Interviewer: What is the target, and where does the binder sit?

Designer: It is a DUF4252 domain-containing protein from Bacteroidota. The site spans helices, strands and loops, mixing hydrophobic side chains with charged ones. Every structure and outcome here is computed, not measured.

Interviewer: The target sequence is: MRLVSVIILIGFFATSQGQLYVLKDHRPDSNEHYQQLFDSLPEMCDSFYITFLKKDLGGMKKFVPQVKYLRATFDTMSIEYREDQVIYRQQMILRNLQKDYRKILKNSEKSKLKLKRIERGKTQYNFGKDDDNNRYCYVTVNCKRRKHQYELKYLAILLNGSWFVGDELNFKEIVK

The starting minibinder, 77 residues long, is: MEELRRRWRRRLSAAVFYGSVSFDDVIAEVEAELAKATDPEERAILEAALRATKRSKRFFQSPFGRFLARAMLPPPQ

The predicted pose of the binder on its target:
């Protein structure tokens, strides 16, 4: 009984962490010291929401994966790469997130919406898992300002036990 | 035979990082070569390349994989 219980718990823990991409090749990365790692999705979402309200475009870098995670992913997938291709890909992940955020900031200014005054409501998590046991979550944060309702939405991914924000960031008014 | 392995790794890398070739293009190329190959070692390499390319196609179709691969990639030189 106890031996079987231990095996079941170990198996459950392993599958709940998603696919692990082993960091086999340790090379120094200039960005490693600034990466914040979030093992809790709600904590990551809370931190991201604060950054979103502050109009902190540079702060977005804390929420994207470092180059070492891309190396590990491509190594595991047996995908040949040059270091410059991986660095460029990581830069594009960050710049795409910043581009989405910049669009949101521009639209909020046009509509005279002061992001600081938005009231945060319920956060909804729509979890997914692919055929390679990679886990992700479509996050929806309900927000309001006076009589207007908004949704802040983005894709989060679980990579080596840590949650990152990477894609599909948008902020839209919900019109009835 | 190592040159053959390197050839298909480079073709897969091109599909991952550049828009000028698709995963389906690489799959068709490998299948065409496999149809002609009679040497067992060559066939094993081609079959492995085919499996790797199909696995990569599946991976990059998921939200997780698209996130890691999404971006405007520079054209190949």
């Amino acid at each position: 009984m106890r031996l079987v219980s231990v095996i079941i718990l170990i198996g459950f823990f392993a599958t709940s962490q998603g696919q692990l991409y082993v960091l086999k090749d340790h090379r120094p990365d200039s960005n490693e010291h600034y990466q914040q790692l979030f093992d809790s999705l709600p904590e990551m979402c809370d931190s991201f929401y604060i950054t979103f309200l502050k109009k902190d475009l540079g702060g977005m870098k804390k929420f994207v994966p470092q180059v070492k995670y891309l190396r590990a992913t491509f190594d595991t997938m047996s995908i040949e790469y040059r270091e410059d291709q991986v660095i460029y890909r990581q830069q594009m992940i960050l710049r795409n997130l910043q581009k989405d955020y910049r669009k949101i900031l521009k639209n909020s200014e046009k509509s005279k919406l002061k992001l600081k005054r938005i009231e945060r409501g319920k956060t909804q998590y729509n979890f997914g898992k692919d055929d390679d046991n990679n886990r992700y979550c479509y996050v929806t944060v309900n927000c309001k300002r006076r009589k207007h309702q908004y949704e802040l939405k983005y894709l989060a991914i679980l990579l080596n036990g840590s949650w990152f924000v990477g894609d599909e960031l948008n902020f839209k008014e919900i019109v009835k | 035979m190592e040159e053959l392995r390197r050839r298909w790794r480079r073709r897969l890398s091109a599909a991952v990082f550049y828009g000028s070739v698709s995963f389906d293009d690489v799959i068709a190329e490998v299948e065409a070569e496999l149809a002609k190959a009679t040497d067992p070692e060559e066939r094993a390499i081609l079959e492995a390349a085919l499996r790797a390319t199909k696995r990569s196609k599946r991976f990059f179709q998921s939200p997780f994989g698209r996130f890691l691969a999404r971006a405007m990639l520079p054209p190949p030189q």

The first mutant swaps R to E at position 9 and R to N at 10, in the binder's first helix.

Designer: Both arginines only graze target E80. The pair is predicted to impair binding severely, leaving no reliable pose. Removing positive charge near an acidic residue may be the cause.

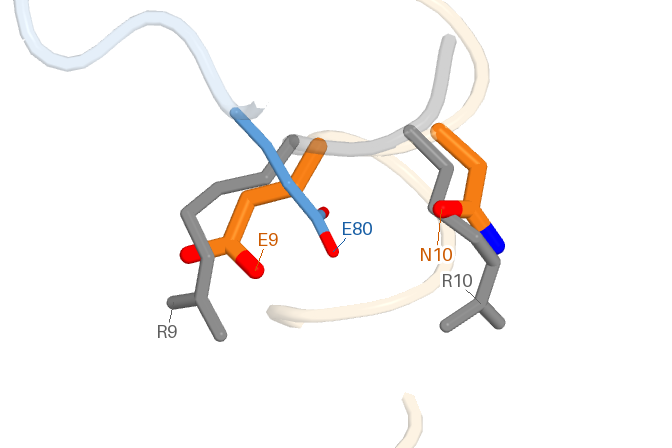
R to E at 9 and R to N at 10, overlaid on the earlier pose near target E80, with old side chains gray, new ones orange and target residues blue. These views use one predicted model apiece and draw its polar contacts as dashes; the text counts only contacts that most of the models share.

Interviewer: What about R to P at position 10 with F to M at 64?

Designer: R10 skims target E80, while F64, in helix 4, rests against target Y21, N134, I157 and L159. This is computed to be highly unfavorable. The binder cannot be placed with confidence, perhaps because proline disrupts helix 1.

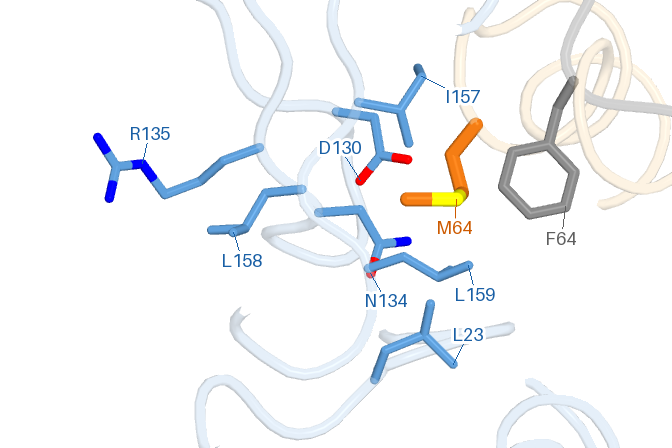
F to M at 64, near target N134, I157 and L159.

Interviewer: And M to A at position 72 with L to Y at 73?

Designer: Both loop residues lightly brush target Y88. The swaps are expected to help, and this becomes the current lead. A72 remains peripheral, but Y73 hydrogen-bonds to target D84 and lies against Q85 and Y88. Tyrosine's ring and hydroxyl plausibly suit this partly polar patch, though neither swap appears alone.

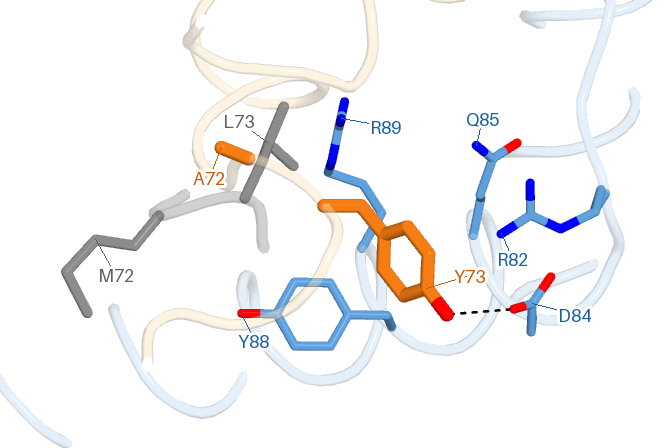
M to A at 72 and L to Y at 73, near target D84, Q85 and Y88.

Interviewer: How about F to R at position 60 and R to N at 70?

Designer: F60, in helix 3, touches target F74 and I79, and R70, in helix 4, forms a salt bridge with target D167. The mutant is expected to hurt badly. R60 finds no stable partner and N70 only grazes target R89, so the cost probably reflects lost hydrophobic contact and charge pairing.

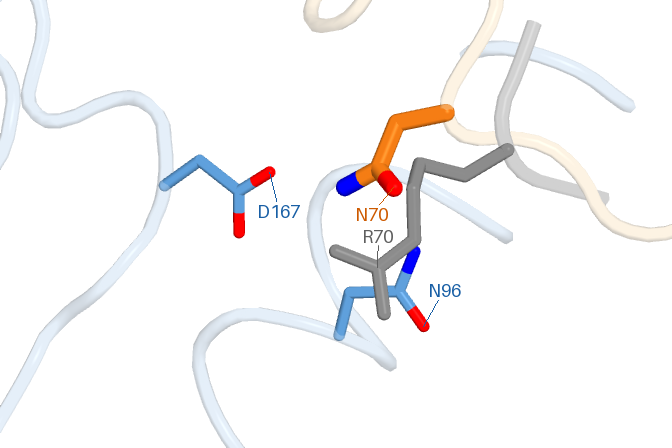
R to N at 70, near target N96 and D167.

Interviewer: Take R to L at position 55 with R to V at 70.

Designer: R55, in helix 3, lies against target M77 and pairs with D132, while R70 pairs with target D167. These swaps are predicted to impair binding greatly. No dependable pose emerges, possibly because neither hydrophobic replacement can pair with an aspartate.

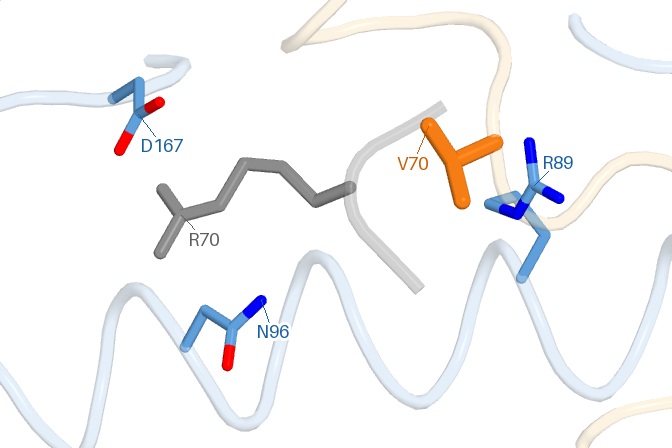
R to V at 70, overlaid on the earlier pose near target R89, N96 and D167.

Interviewer: What of S to W at position 56 and P to V at 63?

Designer: S56, in helix 3, just reaches target M77 and I79. P63, early in helix 4, nestles against target Y136, Y138 and L155. The combination is computed to be very unfavorable, with no trustworthy pose. Tryptophan may be too bulky, or valine may fit the tyrosines poorly.

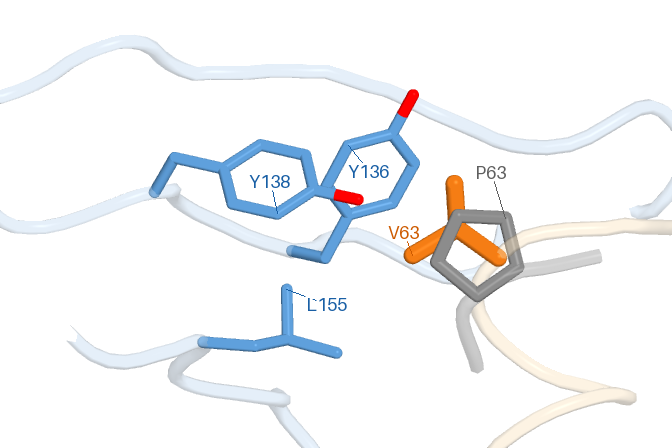
P to V at 63, near target Y136, Y138 and L155.

Interviewer: And Y to L at position 18 with F to W at 67?

Designer: Y18, in a loop, hydrogen-bonds to target R82 and Q85. F67, in helix 4, sits among target P65, I93, I157 and G166. This mutant is predicted to improve binding and becomes the current lead. L18 makes no lasting contact, but W67 keeps the phenylalanine's partners, adds target L159 and D167, and hydrogen-bonds to the G166 backbone. Binder R70 also gains a backbone hydrogen bond with target N96. The larger ring and its NH may outweigh the lost bonds.

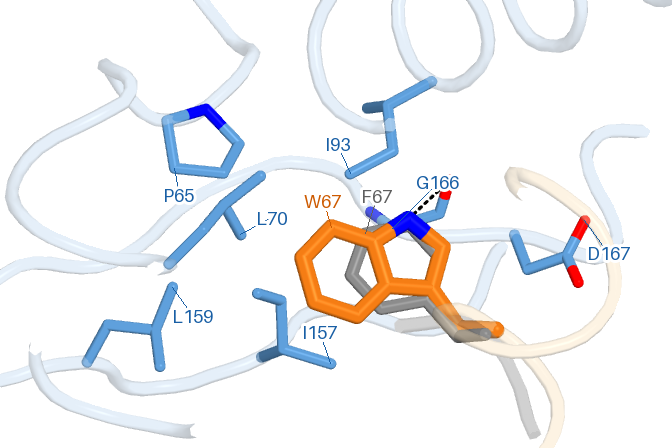
F to W at 67, with the old binder overlaid on the new pose, near target I93, I157, L159 and G166.

Interviewer: How about S to D at position 20 and F to I at 64?

Designer: S20, in a loop, has no regular partner, and F64 touches target N134, I157 and L159. The pair is computed to be favorable, and both swaps join the current lead. D20 stays unengaged, while I64 trades target L159 for Y136. A compact branched side chain may fit better, but the contacts do not settle it.

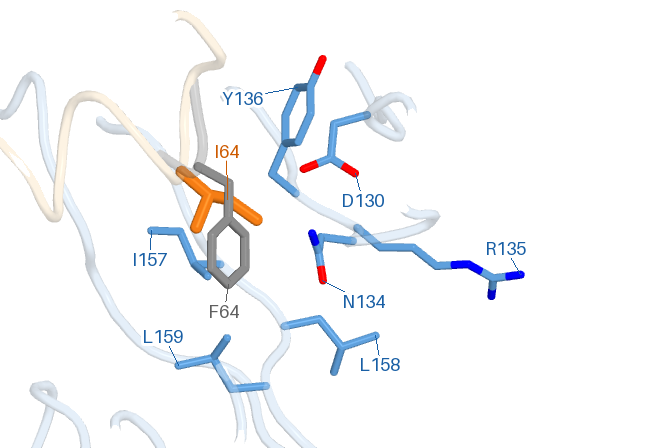
F to I at 64, near target N134, Y136, I157 and L159.

Interviewer: Consider F to M at position 59 with A to E at 71.

Designer: F59, in helix 3, leans on target M77, and A71, in helix 4, tucks against target R89, M92 and I93. This is expected to hurt greatly. The pose shifts: M59 meets target I8 and I79, E71 skims target R2 and N96, and helix 1 loses contacts. Alanine's snug spot probably cannot hold a longer, charged side chain.

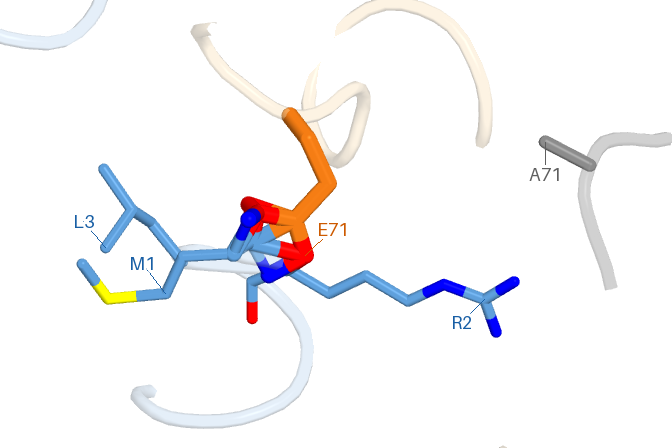
A to E at 71, with the old binder overlaid on the new pose, near target M1, R2 and L3.

Interviewer: What about R to K at position 55 and Y to W at 73?

Designer: R55 engages target M77, D132 and the T76 backbone, and Y73 engages target D84, Q85 and Y88. The swaps are predicted to impair binding. K55 loses the hydrogen bond to target T76, and W73 keeps only target Y88. Even similar side chains may miss the geometry those bonds need.

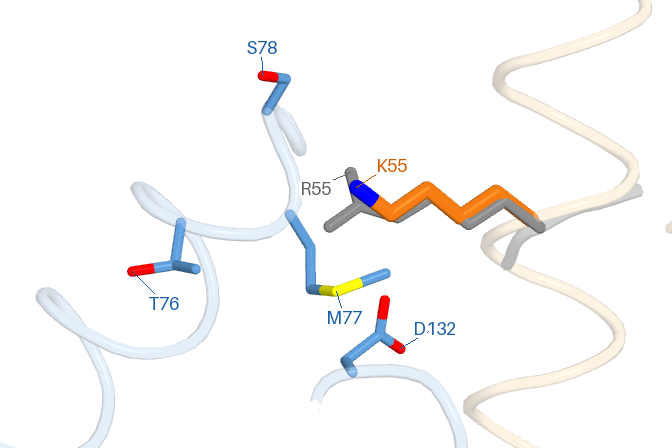
R to K at 55, near target T76, M77 and D132.

Interviewer: And R to F at position 58 with I to M at 64?

Designer: R58, in helix 3, forms a salt bridge with target D131, and I64 touches target N134, Y136 and I157. This is computed to be unfavorable. F58 has no stable contact, while M64 exchanges target Y136 for T73 and L159. Either the missing bridge or the altered packing could be responsible.

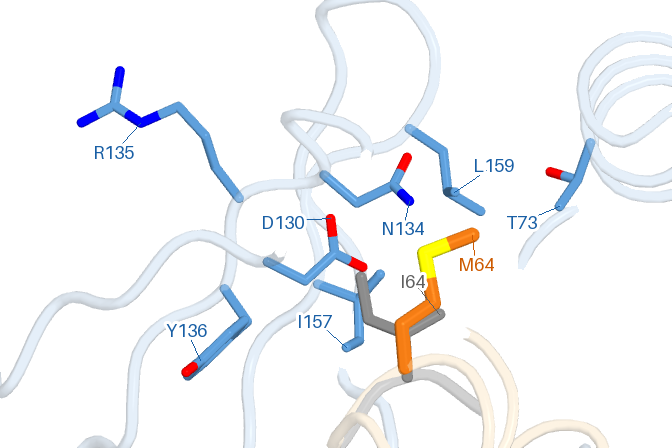
I to M at 64, near target T73, N134, Y136, I157 and L159.

Interviewer: Take V to L at position 16 with Y to R at 73.

Designer: V16, in helix 1, touches target I79 and makes a backbone hydrogen bond with R89. Y73 meets target D84, Q85 and Y88. The mutant is expected to hurt severely. L16 keeps both contacts, R73 only brushes target Y88, and binder R70 loses its bond to target N96. Those losses or leucine's extra bulk might contribute.

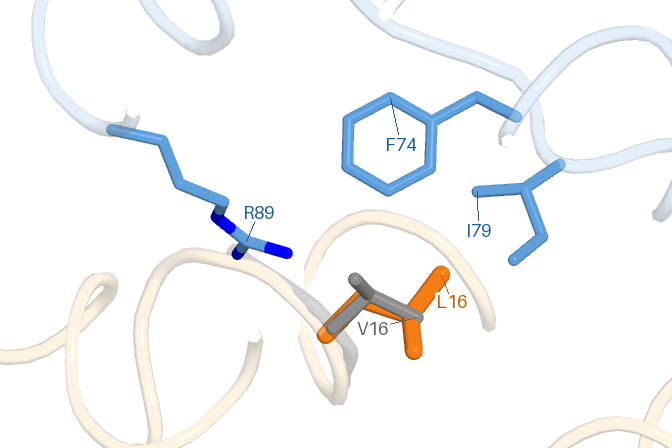
V to L at 16, near target F74, I79 and R89.

Interviewer: What of R to P at position 55 and A to R at 72?

Designer: R55 holds target T76, M77 and D132, whereas A72 hardly reaches target Y88 and R89. The pair is computed to be strongly unfavorable. P55 loses those contacts and R72 remains marginal. Proline probably also distorts helix 3.

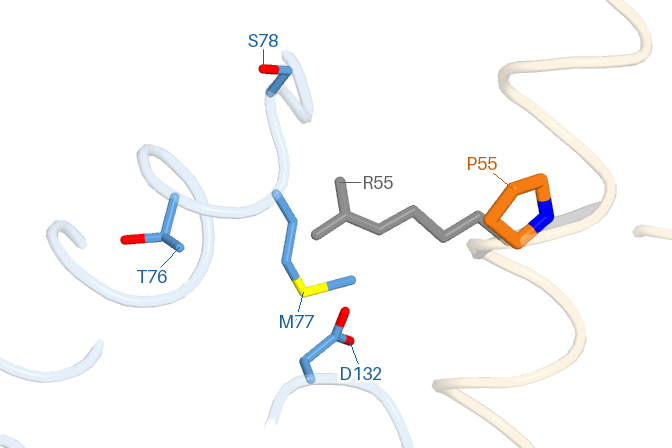
R to P at 55, near target T76, M77 and D132.

Interviewer: How about Y to R at position 73 with P to R at 74?

Designer: Y73 contacts target D84, Q85 and Y88, and P74 rests on that same Y88. Predicted binding is essentially unchanged, so the current lead stays. R73 lies against target Y88 and R74 is unengaged. Tyrosine thus seems replaceable here, which casts suspicion on leucine at 16 earlier, though the contacts do not fully explain the difference.

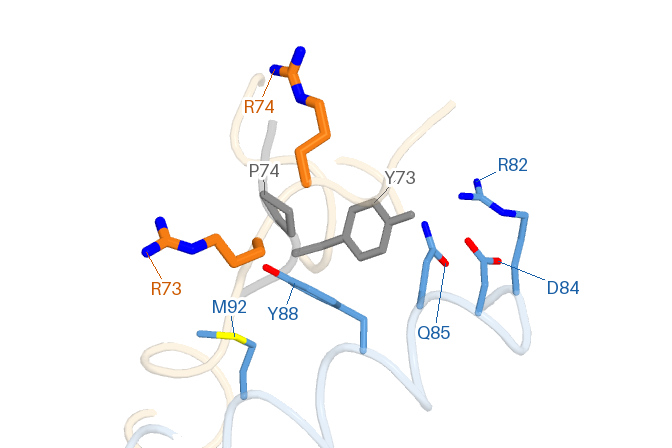
Y to R at 73 and P to R at 74, near target D84, Q85 and Y88.

Interviewer: And W to F at position 67 with A to R at 72?

Designer: W67 fills the patch around target I93, I157 and L159 and bonds to G166, while A72 grazes target Y88 and R89. This is expected to hurt. F67 loses the hydrogen bond and target L159, and R72 gains nothing. That suggests tryptophan matters, although arginine at 72 may share the cost.

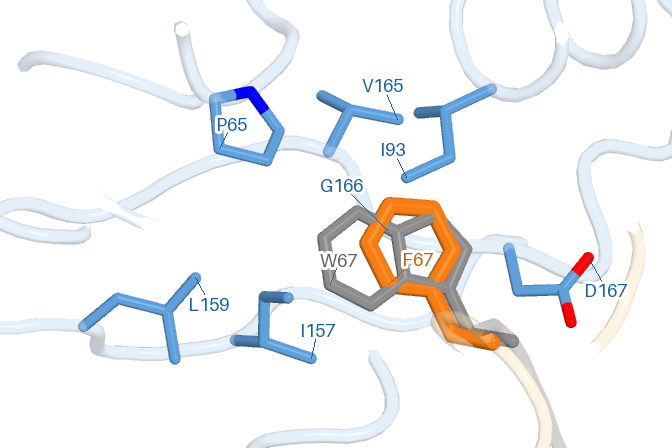
W to F at 67, near target I93, I157, L159 and G166.

Interviewer: Consider L to M at position 68 with R to Q at 70.

Designer: L68, in helix 4, makes a backbone hydrogen bond with target R89. R70 contacts target N96 and forms salt bridges with D100 and D167. The mutant is predicted to impair binding. M68 adds target L70 and T73, and Q70 hydrogen-bonds to target N96 and D167. A neutral amide probably cannot replace the charge pairing.

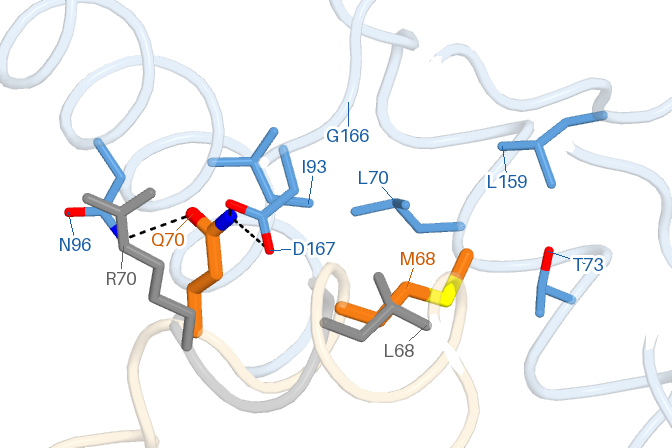
L to M at 68 and R to Q at 70, near target L70, T73, N96 and D167.

Interviewer: Which design comes out best overall?

Designer: The one carrying L18, D20, I64, W67, A72 and Y73, which together are predicted to improve binding greatly over the start. Its sequence is: MEELRRRWRRRLSAAVFLGDVSFDDVIAEVEAELAKATDPEERAILEAALRATKRSKRFFQSPIGRWLARAAYPPPQ

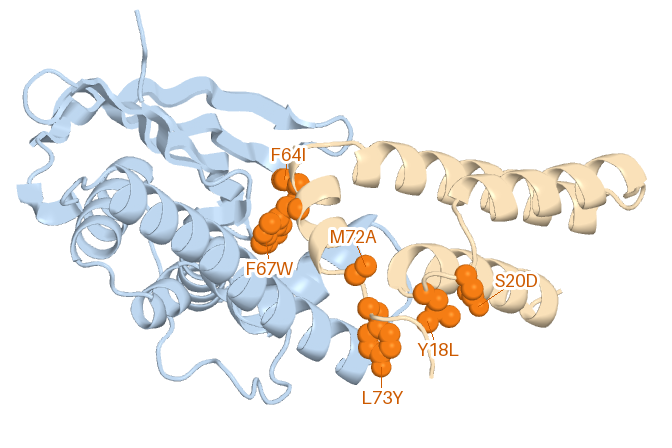
The final complex, with the target pale blue, the binder pale orange and side chains that differ from the start as orange spheres.

Interviewer: So what does this target want from a binder?

Designer: The swaps come in pairs, so individual preferences are inferences. In binder helix 4, the predictions favor proline at 63 and isoleucine at 64 against the target's strands, tryptophan at 67 for packing and a hydrogen bond, and a small alanine at 71. They favor arginines at 55, 58 and 70, facing target aspartates. Binder V16, F17, F59 and F60 cover the hydrophobic patch around target M77 and I79, and position 73 suits a side chain that lies against target Y88, such as tyrosine. They disfavor prolines within helices 1 and 3, removing those arginines, and putting charge at 60 or 71.